# Mutating a minibinder against a Rothia winged helix-turn-helix regulator

Target, a winged helix-turn-helix transcriptional regulator from Rothia: MTQSHHADRHKNSAEANTDHADHTAHVHEAPASAPLFEGSGPKDWEEQFGPSVAIFSALANPLRLAIAHHLVHRPHSVSELHTCLGISQPLASHHLRILREAHVIDREQHGRTTIYRLKDHHISHIVTDVHEHMREHHAD

Starting minibinder: MSSEELYEMYLELMKKLAPYVSEKDFNGFKAMLEAAMEEGDDEKIFGVYMLFYFRAKRAEEASQ

This is the structural model for those sequences.
């Protein structure tokens, strides 16, 4: 299914030949090569940005942000997290599920213990940046 | 705070960074923010704003 589209017809009026647009070495990259909203409307936008929006949406809750922030430092079990945060284990488990469904964290079974970790280093940077932004702006 | 109040607050914050994004991109993020508000999904309103914020801040930093 990887050939799910007829790339042969994809000469799109949108001039989609920007495969190397992320030349960060060019410093002040002209915005012309980095338009975010290409395609025919909200359906394409949701497909393109929905997963990214979901990650940030999962971090909107103070407890989930706190959980994710602990995981920036090292992986944790639910036992460790609920104790560190002073919340019940069912509440911690509830929020861990939301974070996992948004692809913010993964879980791994180590013997009888489930260990949670951030999905990758990109998520770690996002969590750190969101935490710092909220500290500066009191967004809520 | 109602979803409409959150939408208006975040839209005002987005406007401060509008010079660093194209008009088309700004309007696209605004449309996503409106859709989240119409759904009553406050966490999604926040999510759309944060995505906009980091992309716009990257552009601002590159311009300086």
């Amino acid at each position: 299914m990887t050939q799910s589209h007829h790339a042969d017809r994809h000469k799109n009026s949108a001039e989609a030949n920007t495969d190397h647009a992320d030349h960060t070495a060019h410093v002040h990259e002209a915005p012309a090569s980095a338009p975010l909203f290409e395609g025919s409307g909200p359906k394409d936008w949701e497909e393109q940005f929905g997963p990214s929006v979901a990650i940030f949406s999962a971090l909107a809750n103070p407890l989930r942000l706190a959980i994710a922030h602990h995981l920036v430092h090292r992986p944790h079990s639910v036992s460790e997290l609920h104790t560190c945060l002073g919340i019940s284990q069912p509440l911690a488990s509830h929020h861990l599920r939301i974070l996992r469904e948004a692809h913010v964290i993964d879980r791994e079974q180590h013997g009888r213990t489930t260990i949670y970790r951030l999905k990758d280093h990109h998520i770690s940077h996002i969590v750190t940046d969101v935490h710092e932004h909220m500290r500066e702006h009191h967004a809520d | 705070m109602s979803s409409e109040e959150l939408y208006e607050m975040y839209l005002e914050l987005m406007k401060k960074l509008a010079p660093y994004v194209s008009e088309k991109d700004f309007n696209g993020f605004k449309a996503m923010l409106e859709a989240a508000m119409e759904e009553g999904d406050d966490e999604k309103i926040f999510g759309v704003y944060m995505l906009f914020y980091f992309r716009a801040k990257r552009a601002e930093e590159a311009s300086q």

All structures and binding changes here came from computational predictions, not measurements.

## Tyrosine 49 to glutamate, leucine 51 to lysine, arginine 55 to lysine

Against the starting baseline, these helix 3 mutations were predicted to make a far poorer binder. On the target, Tyr49 had touched His133, Arg55 had touched Leu36, and Leu51 had nestled against Phe49, Ser52 and Phe56. The mutant could not be placed reliably. Putting a charge against those phenylalanines was a plausible cause.

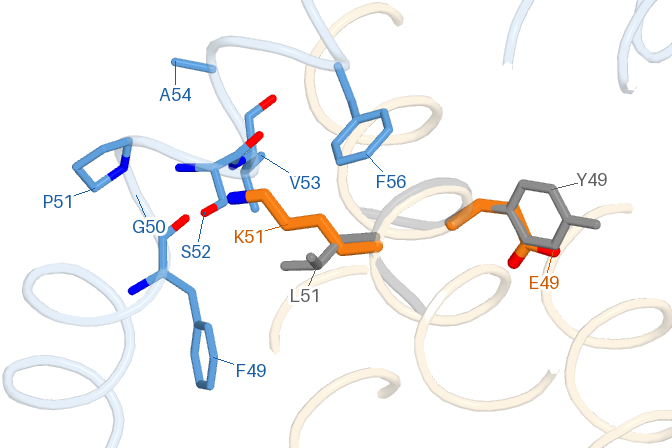
Leucine 51 to lysine and tyrosine 49 to glutamate overlaid on the earlier pose near target Phe49 and Phe56, with old side chains gray, new ones orange and target residues blue. Here and below, any dashes link polar atoms that lie close in one sampled model; the text goes by what most predictions agree on, which may be fewer bonds.

## Leucine 51 to glutamine, arginine 55 to glutamine, alanine 62 to glutamate

In the model, this helix 3 trio appeared much worse at binding, with no dependable pose. Ala62 had only grazed target Val27. Leu51 was again the likelier culprit: even uncharged, a polar amide is a poor substitute for leucine against aromatic rings.

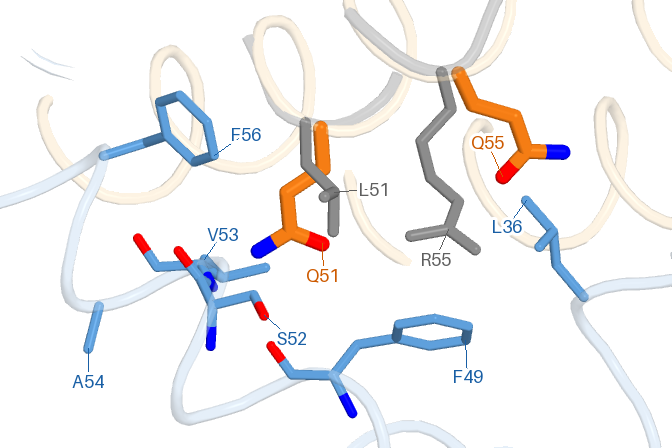
Leucine 51 and arginine 55 to glutamine, overlaid on the earlier pose near target Leu36, Phe49 and Phe56.

## Tyrosine 10 to phenylalanine, phenylalanine 46 to alanine, glycine 47 to alanine

The predicted binding call was a large loss, and the pose became uncertain. Tyr10 in helix 1 had no consistent target contact. In helix 3, Phe46 had covered target Phe56, Ala60, Val130 and Met134, while Gly47 skimmed Val53, Phe56 and Ser57. Removing the ring probably left a hydrophobic gap, and the added methyl at 47 may have crowded the target.

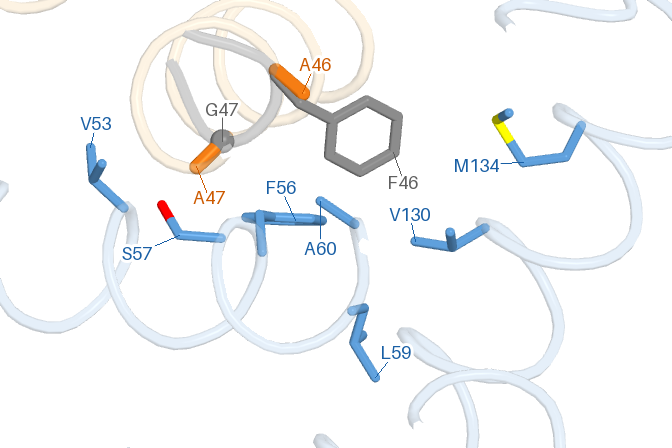
Phenylalanine 46 and glycine 47 to alanine, overlaid on the earlier pose near target Val53, Phe56 and Met134.

## Aspartate 25 to serine, phenylalanine 29 to serine, phenylalanine 54 to leucine

Predicted affinity fell far below the baseline, with no convincing placement. Asp25 and Phe29 in helix 2 had held a target loop: both lay against Leu36 and Phe37, and Asp25 hydrogen-bonded to their backbone. Phe54 in helix 3 had met target Phe56, Asp129 and Val130. Smaller side chains may have weakened either patch, or both.

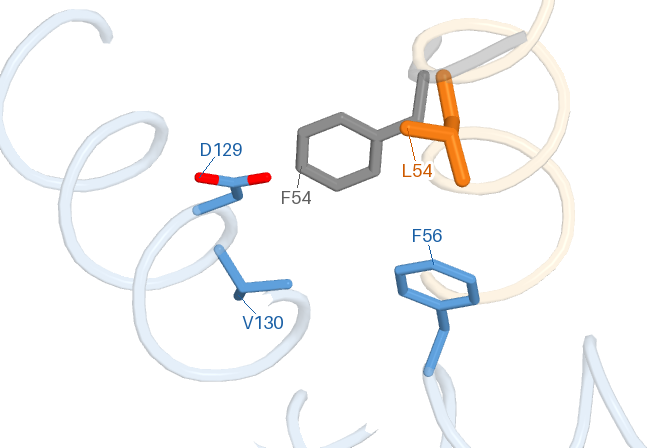
Phenylalanine 54 to leucine, overlaid on the earlier pose near target Phe56, Asp129 and Val130.

## Glutamate 43 to phenylalanine, tyrosine 49 to phenylalanine

My read of the prediction was a large loss in affinity, with the pose unresolved. Glu43 in helix 3 had formed a salt bridge with target Arg64, touched Ala60 and made a backbone hydrogen bond to Ser57. Phenylalanine cannot pair with arginine as a carboxylate does, which seemed more serious than losing the Tyr49 hydroxyl.

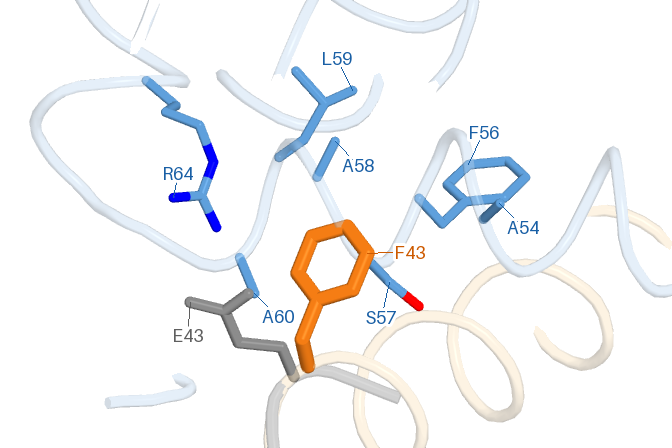
Glutamate 43 to phenylalanine, overlaid on the earlier pose near target Ser57, Ala60 and Arg64.

## Leucine 13 to glutamate, serine 22 to aspartate

This pair was predicted to leave binding about unchanged, and was not kept. Neither position 13 in helix 1 nor loop position 22 consistently touched the target before or after, probably explaining why the charges were tolerated.

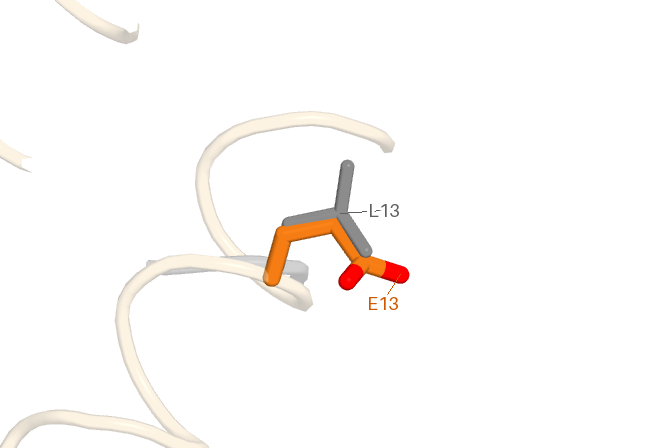
Leucine 13 to glutamate, with no target residue near enough to draw.

## Alanine 31 to glutamate, glutamate 60 to lysine

The modelled mutant appeared no better or worse at binding, so the baseline stood. Glu31 in helix 2 rested against target Trp45 as alanine had, perhaps using its aliphatic stem. Position 60 in helix 3 stayed clear of the target with either charge.

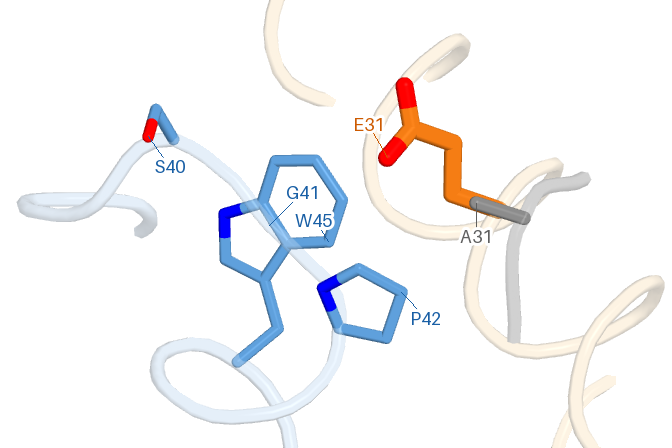
Alanine 31 to glutamate beside target Pro42 and Trp45.

## Serine 22 to aspartate, alanine 35 to tyrosine, arginine 55 to histidine

The computed call was a gain, and this mutant became the baseline. His55 kept arginine's contact with target Leu36, while neither Asp22 nor Tyr35 in helix 2 engaged the target steadily. The contacts did not explain the improvement.

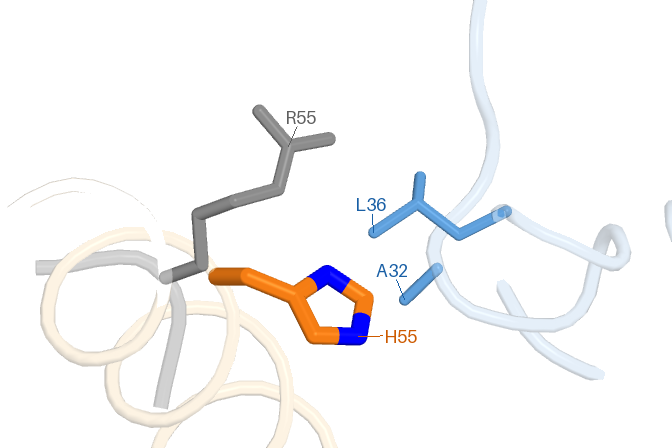
Arginine 55 to histidine near target Ala32 and Leu36.

## Glutamate 43 to glycine, phenylalanine 54 to leucine

Modelled affinity dropped steeply from the new baseline, and no trustworthy pose emerged. Glycine removed the charge that paired with target Arg64 and may have loosened helix 3. Leucine offered less surface than Phe54, which had reached target Phe56, Ile126, Asp129 and Val130. Either could have been responsible.

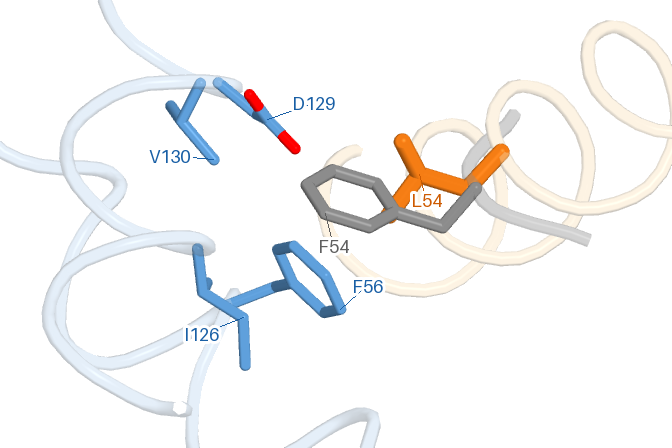
Phenylalanine 54 to leucine near target Phe56, Ile126, Asp129 and Val130.

## Tyrosine 20 to phenylalanine, glutamate 43 to glutamine, tyrosine 53 to serine

I read this prediction as a large loss, again without a reliable pose. Tyr20 in helix 1 had no regular target contact. Glutamine kept Glu43's shape but not its charge, consistent with the salt bridge mattering. However, serine also removed the Tyr53 ring that helix 3 had set against target His133.

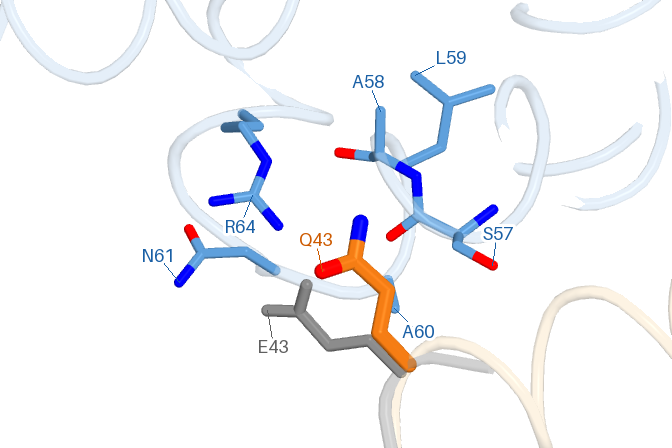
Glutamate 43 to glutamine, overlaid on the earlier pose near target Ser57, Ala60 and Arg64.

## Methionine 50 to phenylalanine, glutamate 60 to lysine, glutamate 61 to alanine

These helix 3 mutations were predicted to make a better binder, and all were carried forward. Phe50 retained methionine's contacts with target Phe56, Val130 and His133 and added Met134. The pose shifted, bringing binder Met9 to target His138 and binder Phe46 to target Leu59. Positions 60 and 61 remained off the interface, so fuller hydrophobic packing by the ring was a likely, though untested, explanation.

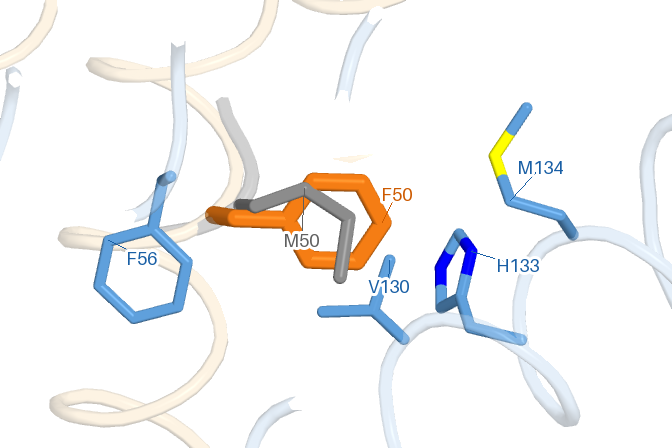
Methionine 50 to phenylalanine among target Phe56, Val130, His133 and Met134.

## Tyrosine 35 to phenylalanine, leucine 51 to glutamate, phenylalanine 54 to histidine

In the model, this mutant appeared far worse at binding and could not be positioned with confidence. Baseline Tyr35 by now lay against target Pro42 and Trp45, and phenylalanine preserved its ring. The likelier trouble was making positions 51 and 54 more polar, since both had bordered target Phe56.

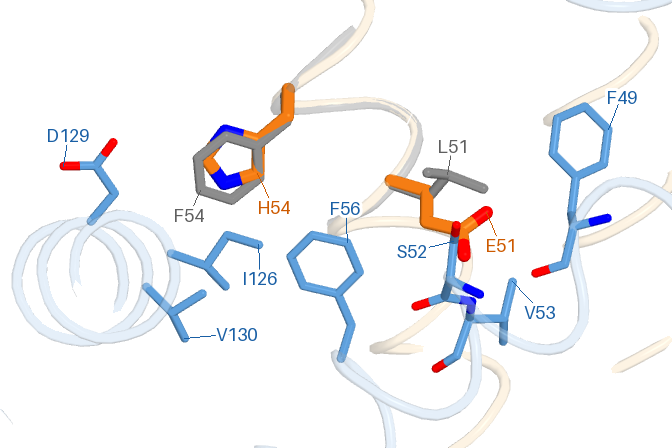
Leucine 51 to glutamate and phenylalanine 54 to histidine, overlaid on the earlier pose near target Phe49, Phe56 and Val130.

## Methionine 32 to valine, lysine 44 to glutamate

The predicted call was a large loss. Met32 in helix 2 had spanned target Phe37, Trp45 and Phe49; in a shifted pose, the shorter valine reached only Trp45. Lys44 in helix 3 had lightly touched target Glu46, and glutamate put a like charge beside it. Lost packing and repulsion may both have contributed.

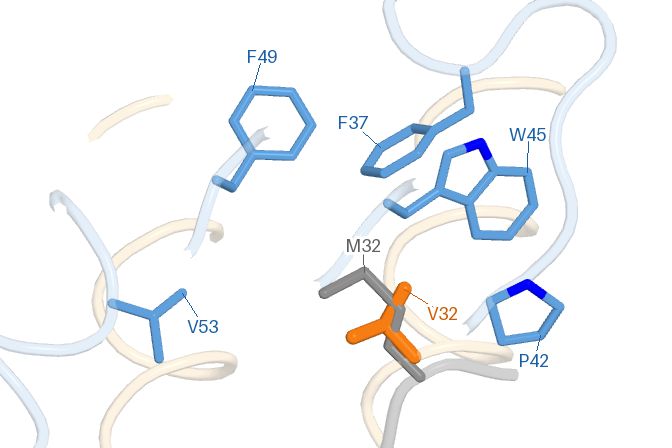
Methionine 32 to valine near target Phe37, Trp45 and Phe49.

## Phenylalanine 52 to tyrosine, alanine 59 to glutamate

Predicted affinity improved, making this helix 3 pair part of the baseline. Position 52 made no lasting target contact with either ring. Glu59 brushed target Ser33, which alanine had not, and binder Asp22 gained contact with target Pro35. These small additions along the target loop may have helped, but were thin evidence for a mechanism.

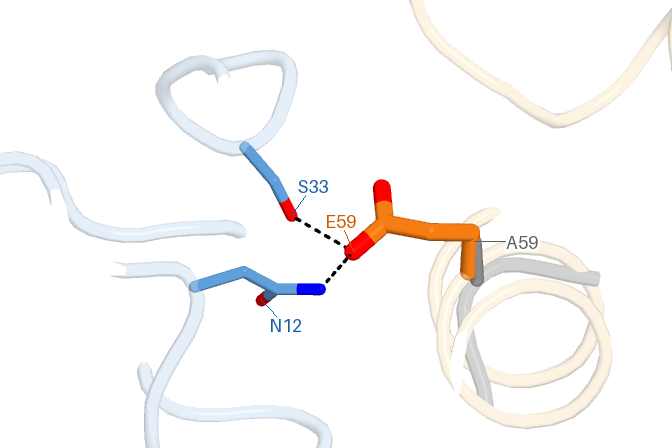
Alanine 59 to glutamate near target Asn12 and Ser33, with the old binder overlaid on the new pose.

## Methionine 9 to phenylalanine, glycine 47 to leucine

My reading of the model was a large loss in affinity, with no credible pose. Met9 in helix 1 had touched target His138. Gly47 had sat just off target Val53, Phe56 and Ser57, so leucine may not have fitted. That matched the earlier alanine mutant, though neither tested position 47 alone.

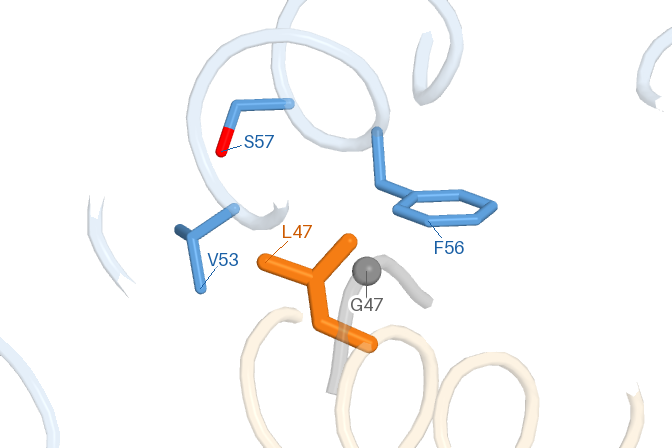
Glycine 47 to leucine near target Val53, Phe56 and Ser57.

## Leucine 13 to lysine, phenylalanine 46 to leucine, glutamate 59 to alanine

Against the baseline, this trio was predicted to make a much poorer binder. Of Phe46's target partners, Leu46 kept Ala60 but lost Phe56, Leu59, Val130 and Met134, suggesting that hydrophobicity without the ring's reach was insufficient. Leu13 had by now settled against target His137, a contact lysine lost. Ala59 no longer reached target Ser33, and binder Tyr35 left target Pro42 and Trp45.

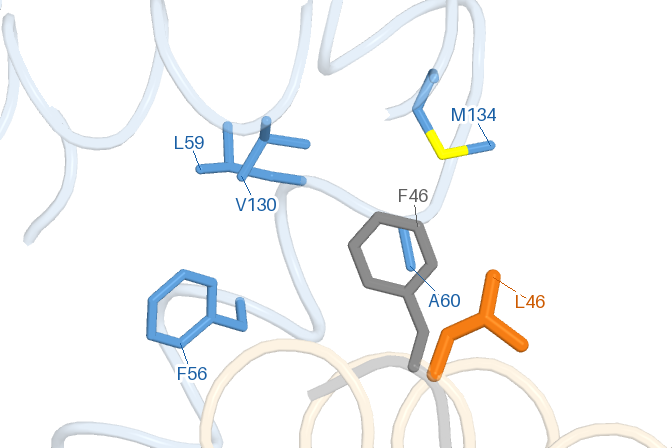
Phenylalanine 46 to leucine near target Phe56, Leu59, Ala60, Val130 and Met134.

## The resulting design and what the target wants

The best design was the mutant that added Tyr52 and Glu59, on top of Asp22, Tyr35, His55, Phe50, Lys60 and Ala61. It had a confidently modelled interface and was predicted to bind far better than the start.

Final sequence: MSSEELYEMYLELMKKLAPYVDEKDFNGFKAMLEYAMEEGDDEKIFGVYFLYYFHAKREKAASQ

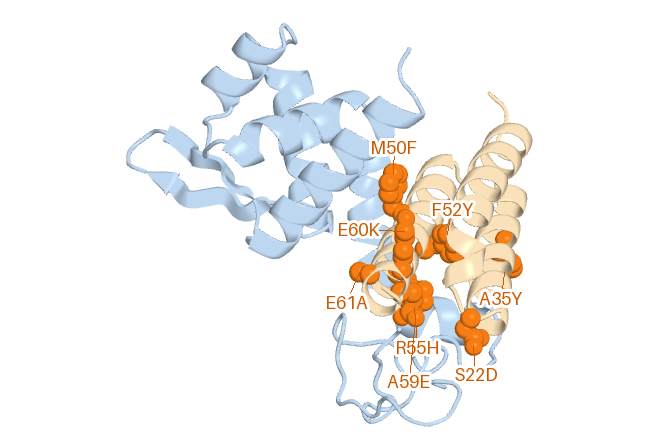
The final complex, with the target pale blue, the binder pale orange and side chains changed from the start as orange spheres.

Because mutations came in groups, the lessons for individual positions were inferences. The predictions favored a hydrophobic helix 3 face around target Phe56: phenylalanines at binder positions 46, 50 and 54, all also reaching target Val130, leucine at 51, and a glycine at 47 where space looked tight. At the edges, they favored Glu43 opposite target Arg64, and Tyr49 and Tyr53 against target His133, to which Tyr49 ultimately hydrogen-bonded.

On helix 2, they favored Asp25 and Phe29 for the target's Leu36–Phe37 loop, with the long Met32 and aromatic Tyr35 around target Trp45. They argued against smaller or polar side chains in the hydrophobic face, bulk at 47, losing the negative charge at 43, and adding one at 44 beside target Glu46.